Student: The target is pyridoxamine 5-phosphate oxidase from Micrococcales, with this sequence: MEHAAEELDVDTCWDLLAEEPIGRVVFVDGDDIEVFPVNFSIGGRSILFRSAPGTKLELVAEHPHVAFEVDHHSDAAAWSVILWGVAERLGFDDEIEHSGVLGLVSWSPNEKYNYVRITPDRVSGRRFRRADA

The starting design is an 87-residue minibinder: GRKLTKDEEEFLRQVGEMIKEIREALKEVEDLKLKQRAADALFIDANDAIFEIAKEKGISREVLREGLRRLKKARAEFDEEYEKLVN

This is the structural model for those sequences.
């Protein structure tokens, strides 16, 4: 049985990212590497997630060049997508709060959250299909 | 295919209602720069809420993925509409 690796084009990478709920954001802080699993969303071909105050937000501010990785494994195939880009904290606190828009939905937590966007400058994906599947 | 449980059918219906609420809320935002930022916040919040609902109701991973796929599709539709407004 033989696995063949396939390089994926950018459109396929984004299609695959849309199918998975969890990814990992990777920061580099000198010799240290920090990895955080996040529940992520997608908008405008960017990665979006919420973060509580703490180490992750500090890294966004101080070391914004990140990698983000998602992978999937099934009986039929395995794939991974990695993107590299710039993480930034989204400034929602004044304008969004004054807009009242978050209060228009029944499920918003109304808690102070920090939102992060990763804007990719490079996306790479690979897929392995089972030969006899 | 595979039959959804009663809880899974309700889950996907609830995802649809969340998407509708987002679209209605975004119609209330007139400032185009604010509208895109509001969409970021609303879709992120919905993403996390969907995870919590799925955990609470014991929704299968397959159905959770479908719910999140629908949310991401709704965001893509908003992005297309938004680009037409700014161009």

Where does it sit on the target?

Tutor: Its three helices cover target strands bearing Ser41, Arg50 and Tyr115, plus neighbouring helices and loops around Pro21 and Trp107. All structures and outcomes here are computed, not measured.

Student: The first trial is E28K. Does that mutation make the binder stick better?

Tutor: No, predicted binding stays roughly where it was. Glu28, in the binder's first helix, rests against target Leu104, which lysine only grazes. Charge seems to matter little here. The parent sequence, meaning the best design so far and the basis for each comparison, stays unchanged.

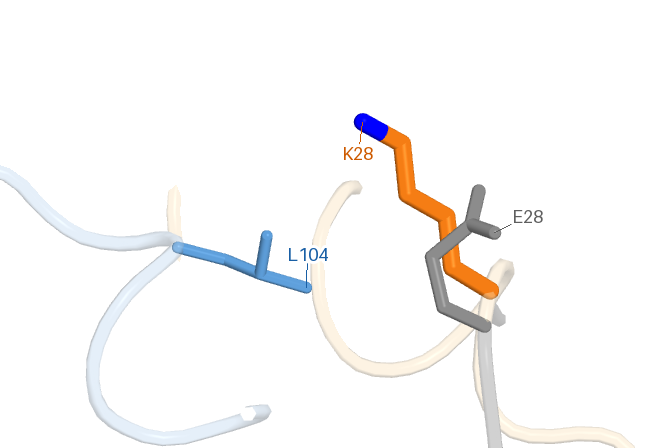
E28K beside target Leu104, with the old side chain gray, the new one orange and target residues blue. These views use one predicted model apiece and draw its polar contacts as dashes; the description keeps to bonds found in a majority of the models.

Student: Is I44T, in the second helix, a favourable change?

Tutor: Yes, it is predicted to be favourable. Binder Ile44 lies against target Leu48, Phe49, Arg50 and Tyr115. Threonine keeps most of that packing and adds a hydrogen bond to target Ser41, while binder Arg37 gains a salt bridge to target Asp93. The smaller side chain may fit this partly polar spot better. I44T enters the parent sequence.

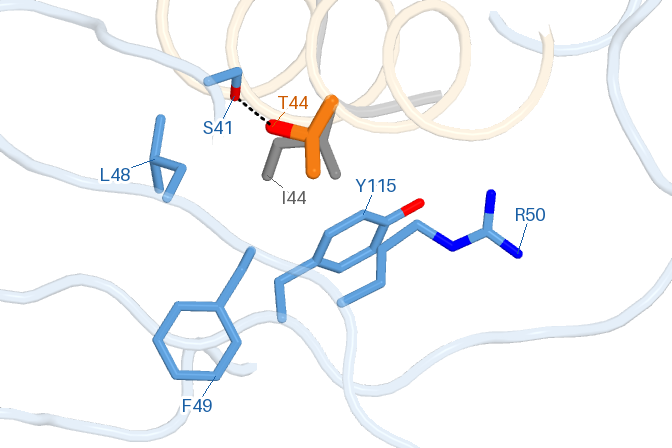
I44T among target Ser41, Leu48, Phe49, Arg50 and Tyr115.

Student: Should D48K go into the affinity-maturation round?

Tutor: No; it seems to undermine predicted binding severely. Asp48, in the binder's second helix, forms a salt bridge with target Arg50. Lysine still touches that arginine, but probably replaces attraction with repulsion between positive charges.

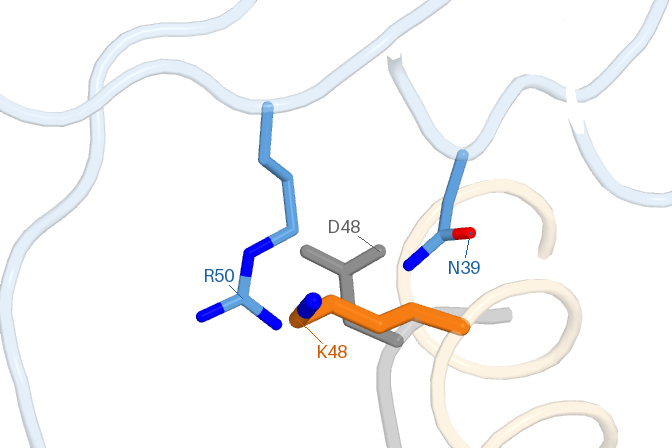
D48K near target Asn39 and Arg50.

Student: Does R75Q, in the third helix, make the binder hold more tightly?

Tutor: No, it makes predicted binding worse. Binder Arg75 lies over target Gly43, whereas glutamine shifts to target Ile42 and hydrogen-bonds to its backbone. The new bond apparently cannot replace what the long, charged arginine provides.

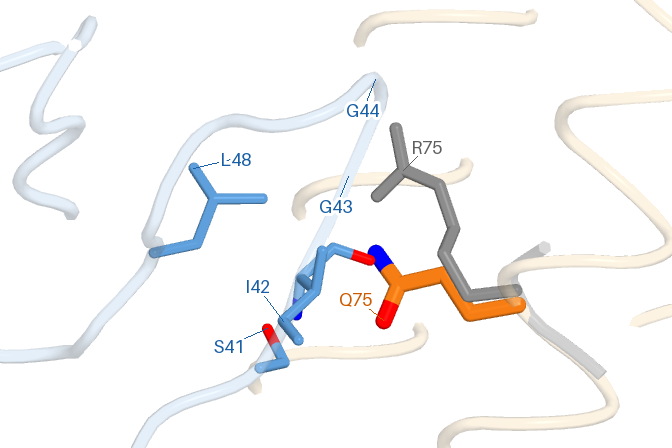
R75Q beside target Ile42, Gly43 and Gly44.

Student: Is D48N favourable for binding?

Tutor: No, the prediction is strongly unfavourable. Asparagine is about the size of aspartate and still contacts target Arg50, but forms no salt bridge. Binder Lys72 also loses hydrogen bonds to the target backbone. This suggests that simply removing the negative charge is costly.

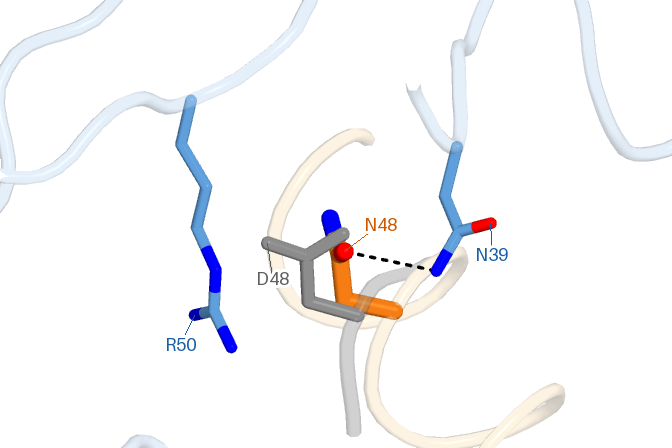
D48N near target Asn39 and Arg50.

Student: Should T44N be carried forward?

Tutor: No; computed binding falls sharply. Asparagine preserves the hydrogen bond to target Ser41 and touches Leu48 and Tyr115, but gives up threonine's packing against Phe49 and Arg50. The bond alone appears insufficient, and a polar amide may substitute poorly for threonine's methyl group.

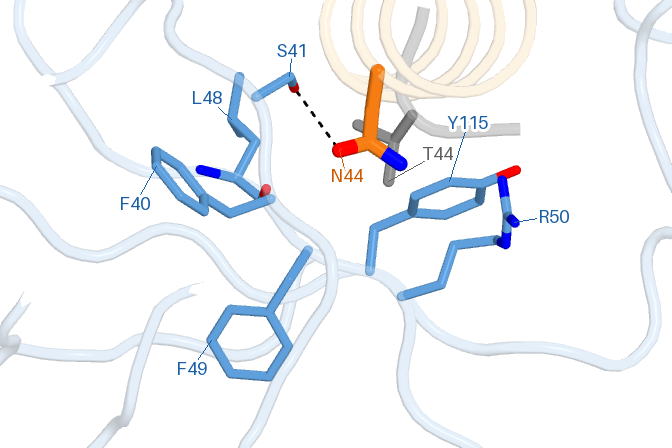
T44N among target Ser41, Leu48, Phe49, Arg50 and Tyr115.

Student: Does R75S make the binder stick better?

Tutor: No, modelled binding weakens. Like glutamine, serine bonds to the backbone of target Ile42 and loses the contact with Gly43. Binder Arg37 also loses its salt bridge to target Asp93. Both replacements suggest that arginine's reach or charge is useful.

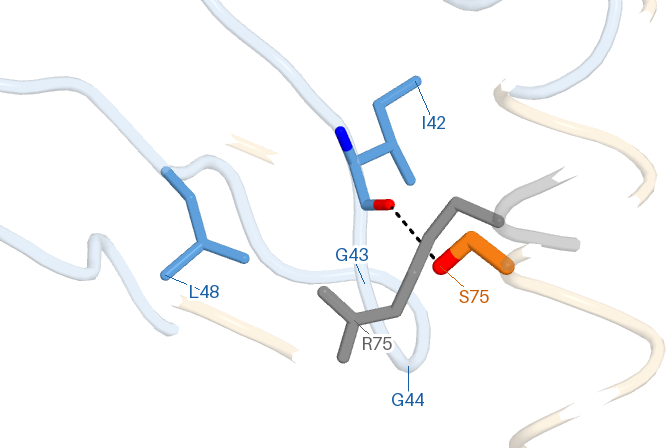
R75S beside target Ile42, Gly43 and Gly44.

Student: Is N47M a favourable mutation?

Tutor: No, it is predicted to be unfavourable. Asn47, in the binder's second helix, sits against target Ser41, while methionine lies against Asn39 and Phe40 instead. A short amide may suit the polar groups here better than a long, nonpolar chain.

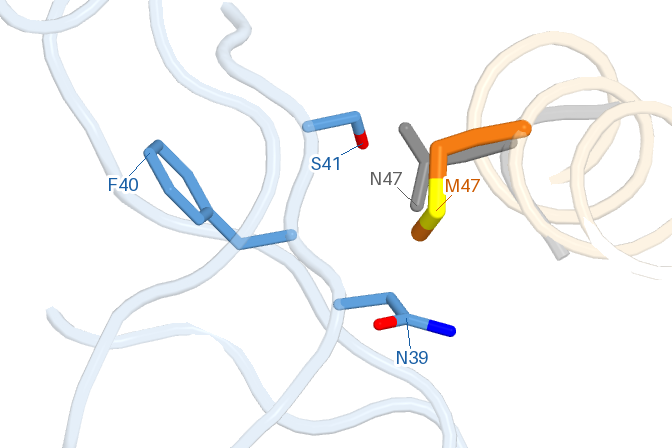
N47M beside target Asn39, Phe40 and Ser41.

Student: Should R61Y go into the maturation round?

Tutor: Yes; it seems to boost predicted binding. Arg61, in the binder's third helix, makes no lasting contact with the target, but tyrosine settles against target Pro21. Aromatic rings often pack well on proline, which plausibly explains the gain. R61Y joins I44T in the parent sequence.

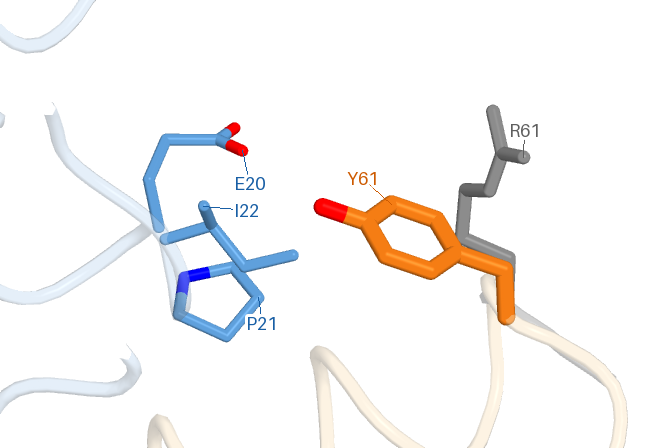
R61Y near target Glu20, Pro21 and Ile22.

Student: Does L68F tighten the binder's hold?

Tutor: No, it makes predicted binding worse. Leu68, also in the binder's third helix, already touches target Pro21. Phenylalanine does too, but binder Phe51 loses its own contact with that proline. The bulkier ring may crowd its neighbour.

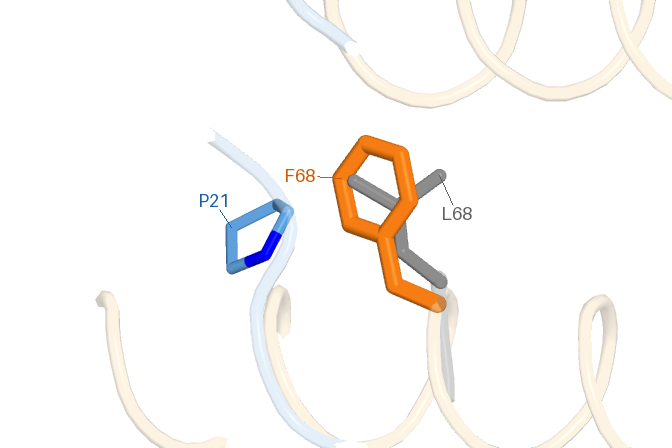
L68F beside target Pro21.

Student: Is T44D a favourable change?

Tutor: No, the prediction is strongly unfavourable. No reliable bound arrangement emerges, so there are no new contacts to interpret. Binder Thr44 nestles against target Leu48, Phe49, Arg50 and Tyr115, and burying a charge there may be costly despite the nearby arginine, but that is conjecture.

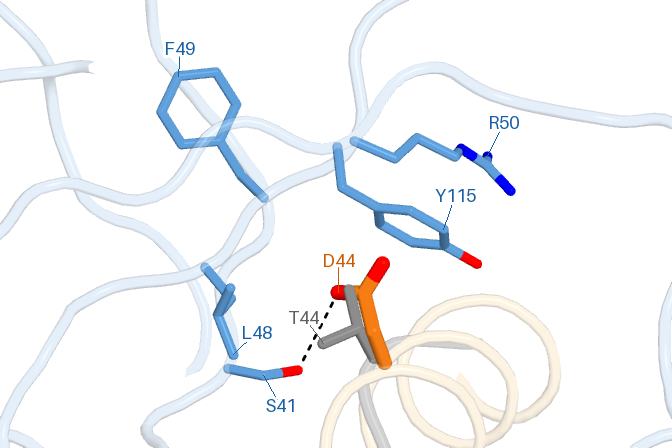
T44D with target Ser41, Leu48, Phe49, Arg50 and Tyr115.

Student: Should F51I be taken into affinity maturation?

Tutor: No; it seems to weaken modelled binding greatly. Phe51, in the binder's second helix, spans target Pro21, Ile22 and Asn39, while isoleucine reaches only Asn39. Being hydrophobic is apparently not enough without the ring's breadth.

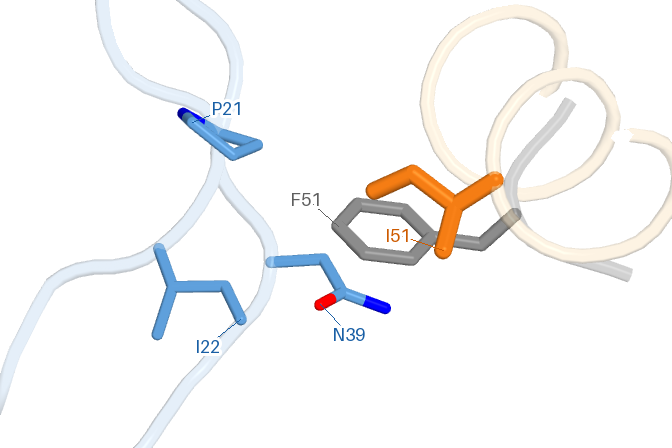
F51I beside target Pro21, Ile22 and Asn39.

Student: Does K72S make the binder stick better?

Tutor: No, predicted binding gets worse. From the binder's third helix, Lys72 hydrogen-bonds to the backbone of target Glu20 and Phe40 and lies against Ala18, Phe40 and Ile42. Serine touches only Ala18, bonding to its backbone. It is probably too short to bridge the two target loops.

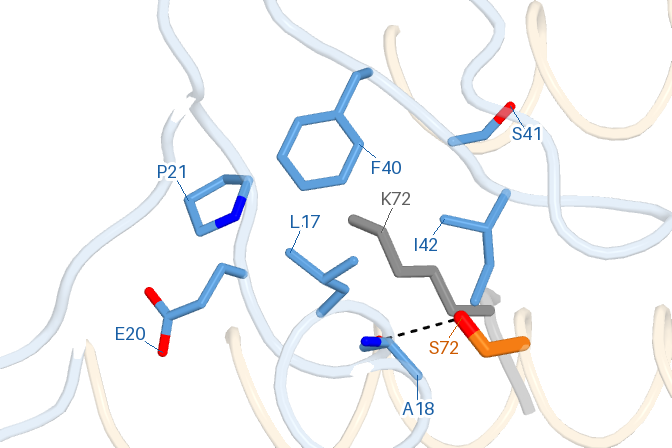
K72S among target Ala18, Glu20, Phe40 and Ile42.

Student: Is F51S favourable for binding?

Tutor: No, it is computed to be highly unfavourable. Serine loses the ring's contacts with target Pro21 and Ile22 and hardly reaches Asn39. As with isoleucine, binder Arg65 gains a salt bridge to target Glu19, which apparently cannot repay the lost packing.

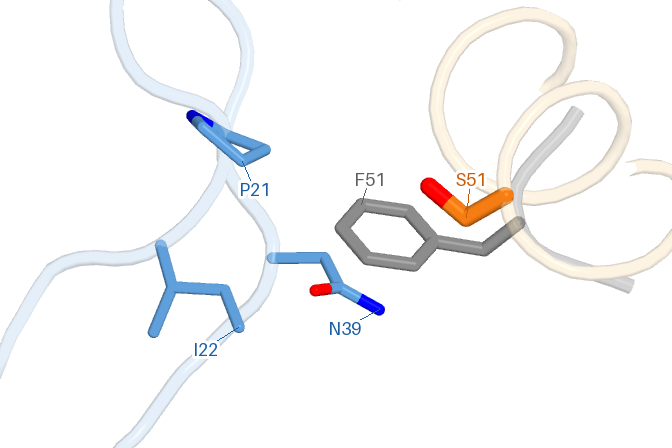
F51S beside target Pro21, Ile22 and Asn39.

Student: Should D40V go into the maturation round?

Tutor: It is optional; predicted binding seems unaffected. Asp40, in the binder's second helix, touches target Leu48 and forms a salt bridge with Arg117. Valine keeps Leu48 and trades the bridge for contact with target Phe92, while nearby contacts rearrange. The gains and losses may cancel. The parent sequence keeps Asp40.

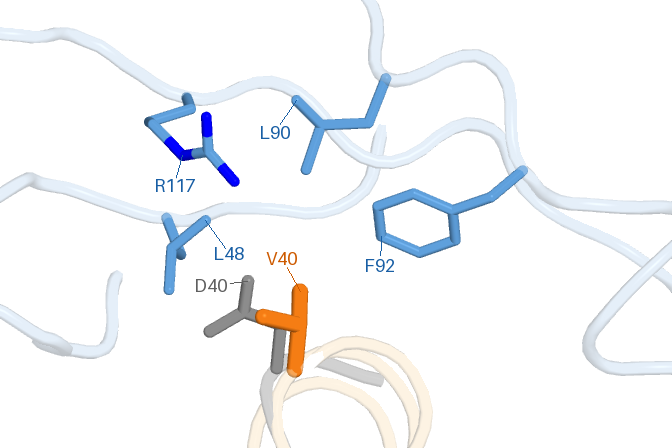
D40V among target Leu48, Leu90, Phe92 and Arg117.

Student: Does D48G improve the binder's grip?

Tutor: No, it makes predicted binding far worse. Glycine has no side chain to pair with target Arg50 and scarcely touches it. It may also loosen the helix, but the missing salt bridge is what it shares with lysine and asparagine.

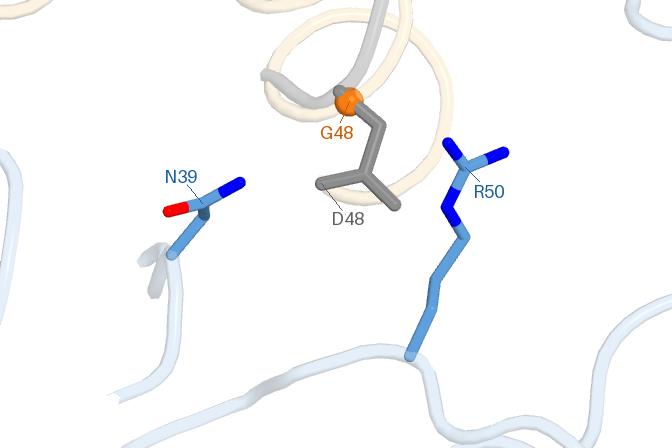
D48G near target Asn39 and Arg50.

Student: Is T44M a favourable change?

Tutor: It is predicted to be neutral, neither favourable nor harmful. Methionine loses the hydrogen bond to target Ser41 but retains packing against Leu48, Phe49, Arg50 and Tyr115. The bond therefore seems dispensable if the side chain fits, although the contacts do not explain why isoleucine fares less well. The parent sequence keeps Thr44.

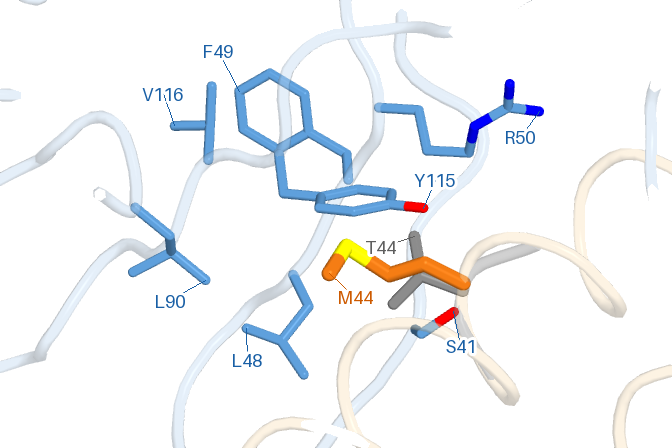
T44M among target Ser41, Leu48, Phe49, Arg50 and Tyr115.

Student: Which design comes out best overall?

Tutor: The one carrying I44T and R61Y. It is predicted to bind far better than the starting design, and its interface is modelled with confidence. Its sequence is: GRKLTKDEEEFLRQVGEMIKEIREALKEVEDLKLKQRAADALFTDANDAIFEIAKEKGISYEVLREGLRRLKKARAEFDEEYEKLVN

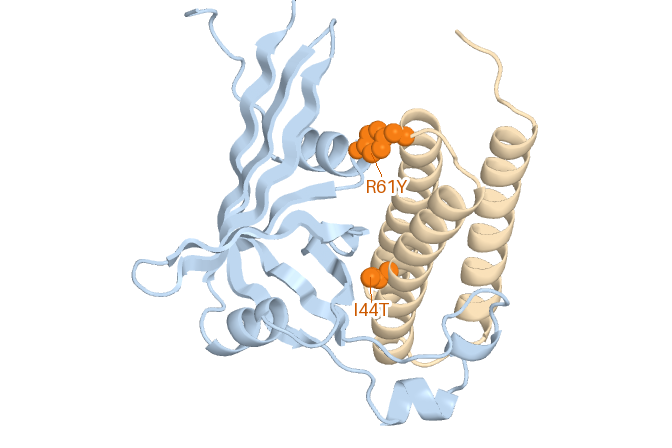
The whole final complex, with the target pale blue, the binder pale orange and the side chains changed by I44T and R61Y as orange spheres.

Student: What does this target want from a binder?

Tutor: On the binder's second helix, the predictions favor a negative charge at position 48 facing target Arg50, and a broad ring at 51 across target Pro21, Ile22 and Asn39. Position 44 prefers an uncharged side chain that fits against the target strands, with threonine and methionine about equal. At 47, asparagine does better than methionine.

On the third helix, they favor tyrosine at 61 and leucine at 68 around target Pro21, with long, positive side chains at 72 and 75 reaching the target's loops. Binder positions 28 and 40 each tolerate the one replacement tried. Other modelled contacts, such as binder Met18 and Ile22 against target Trp107, remain untested.

The largest predicted losses come from removing the charge at 48, removing the ring at 51, or placing asparagine or aspartate at 44, so avoid those above all. The predictions also discourage a bulky ring at 68 and shorter, neutral side chains at 72 or 75, even when they bring a new hydrogen bond.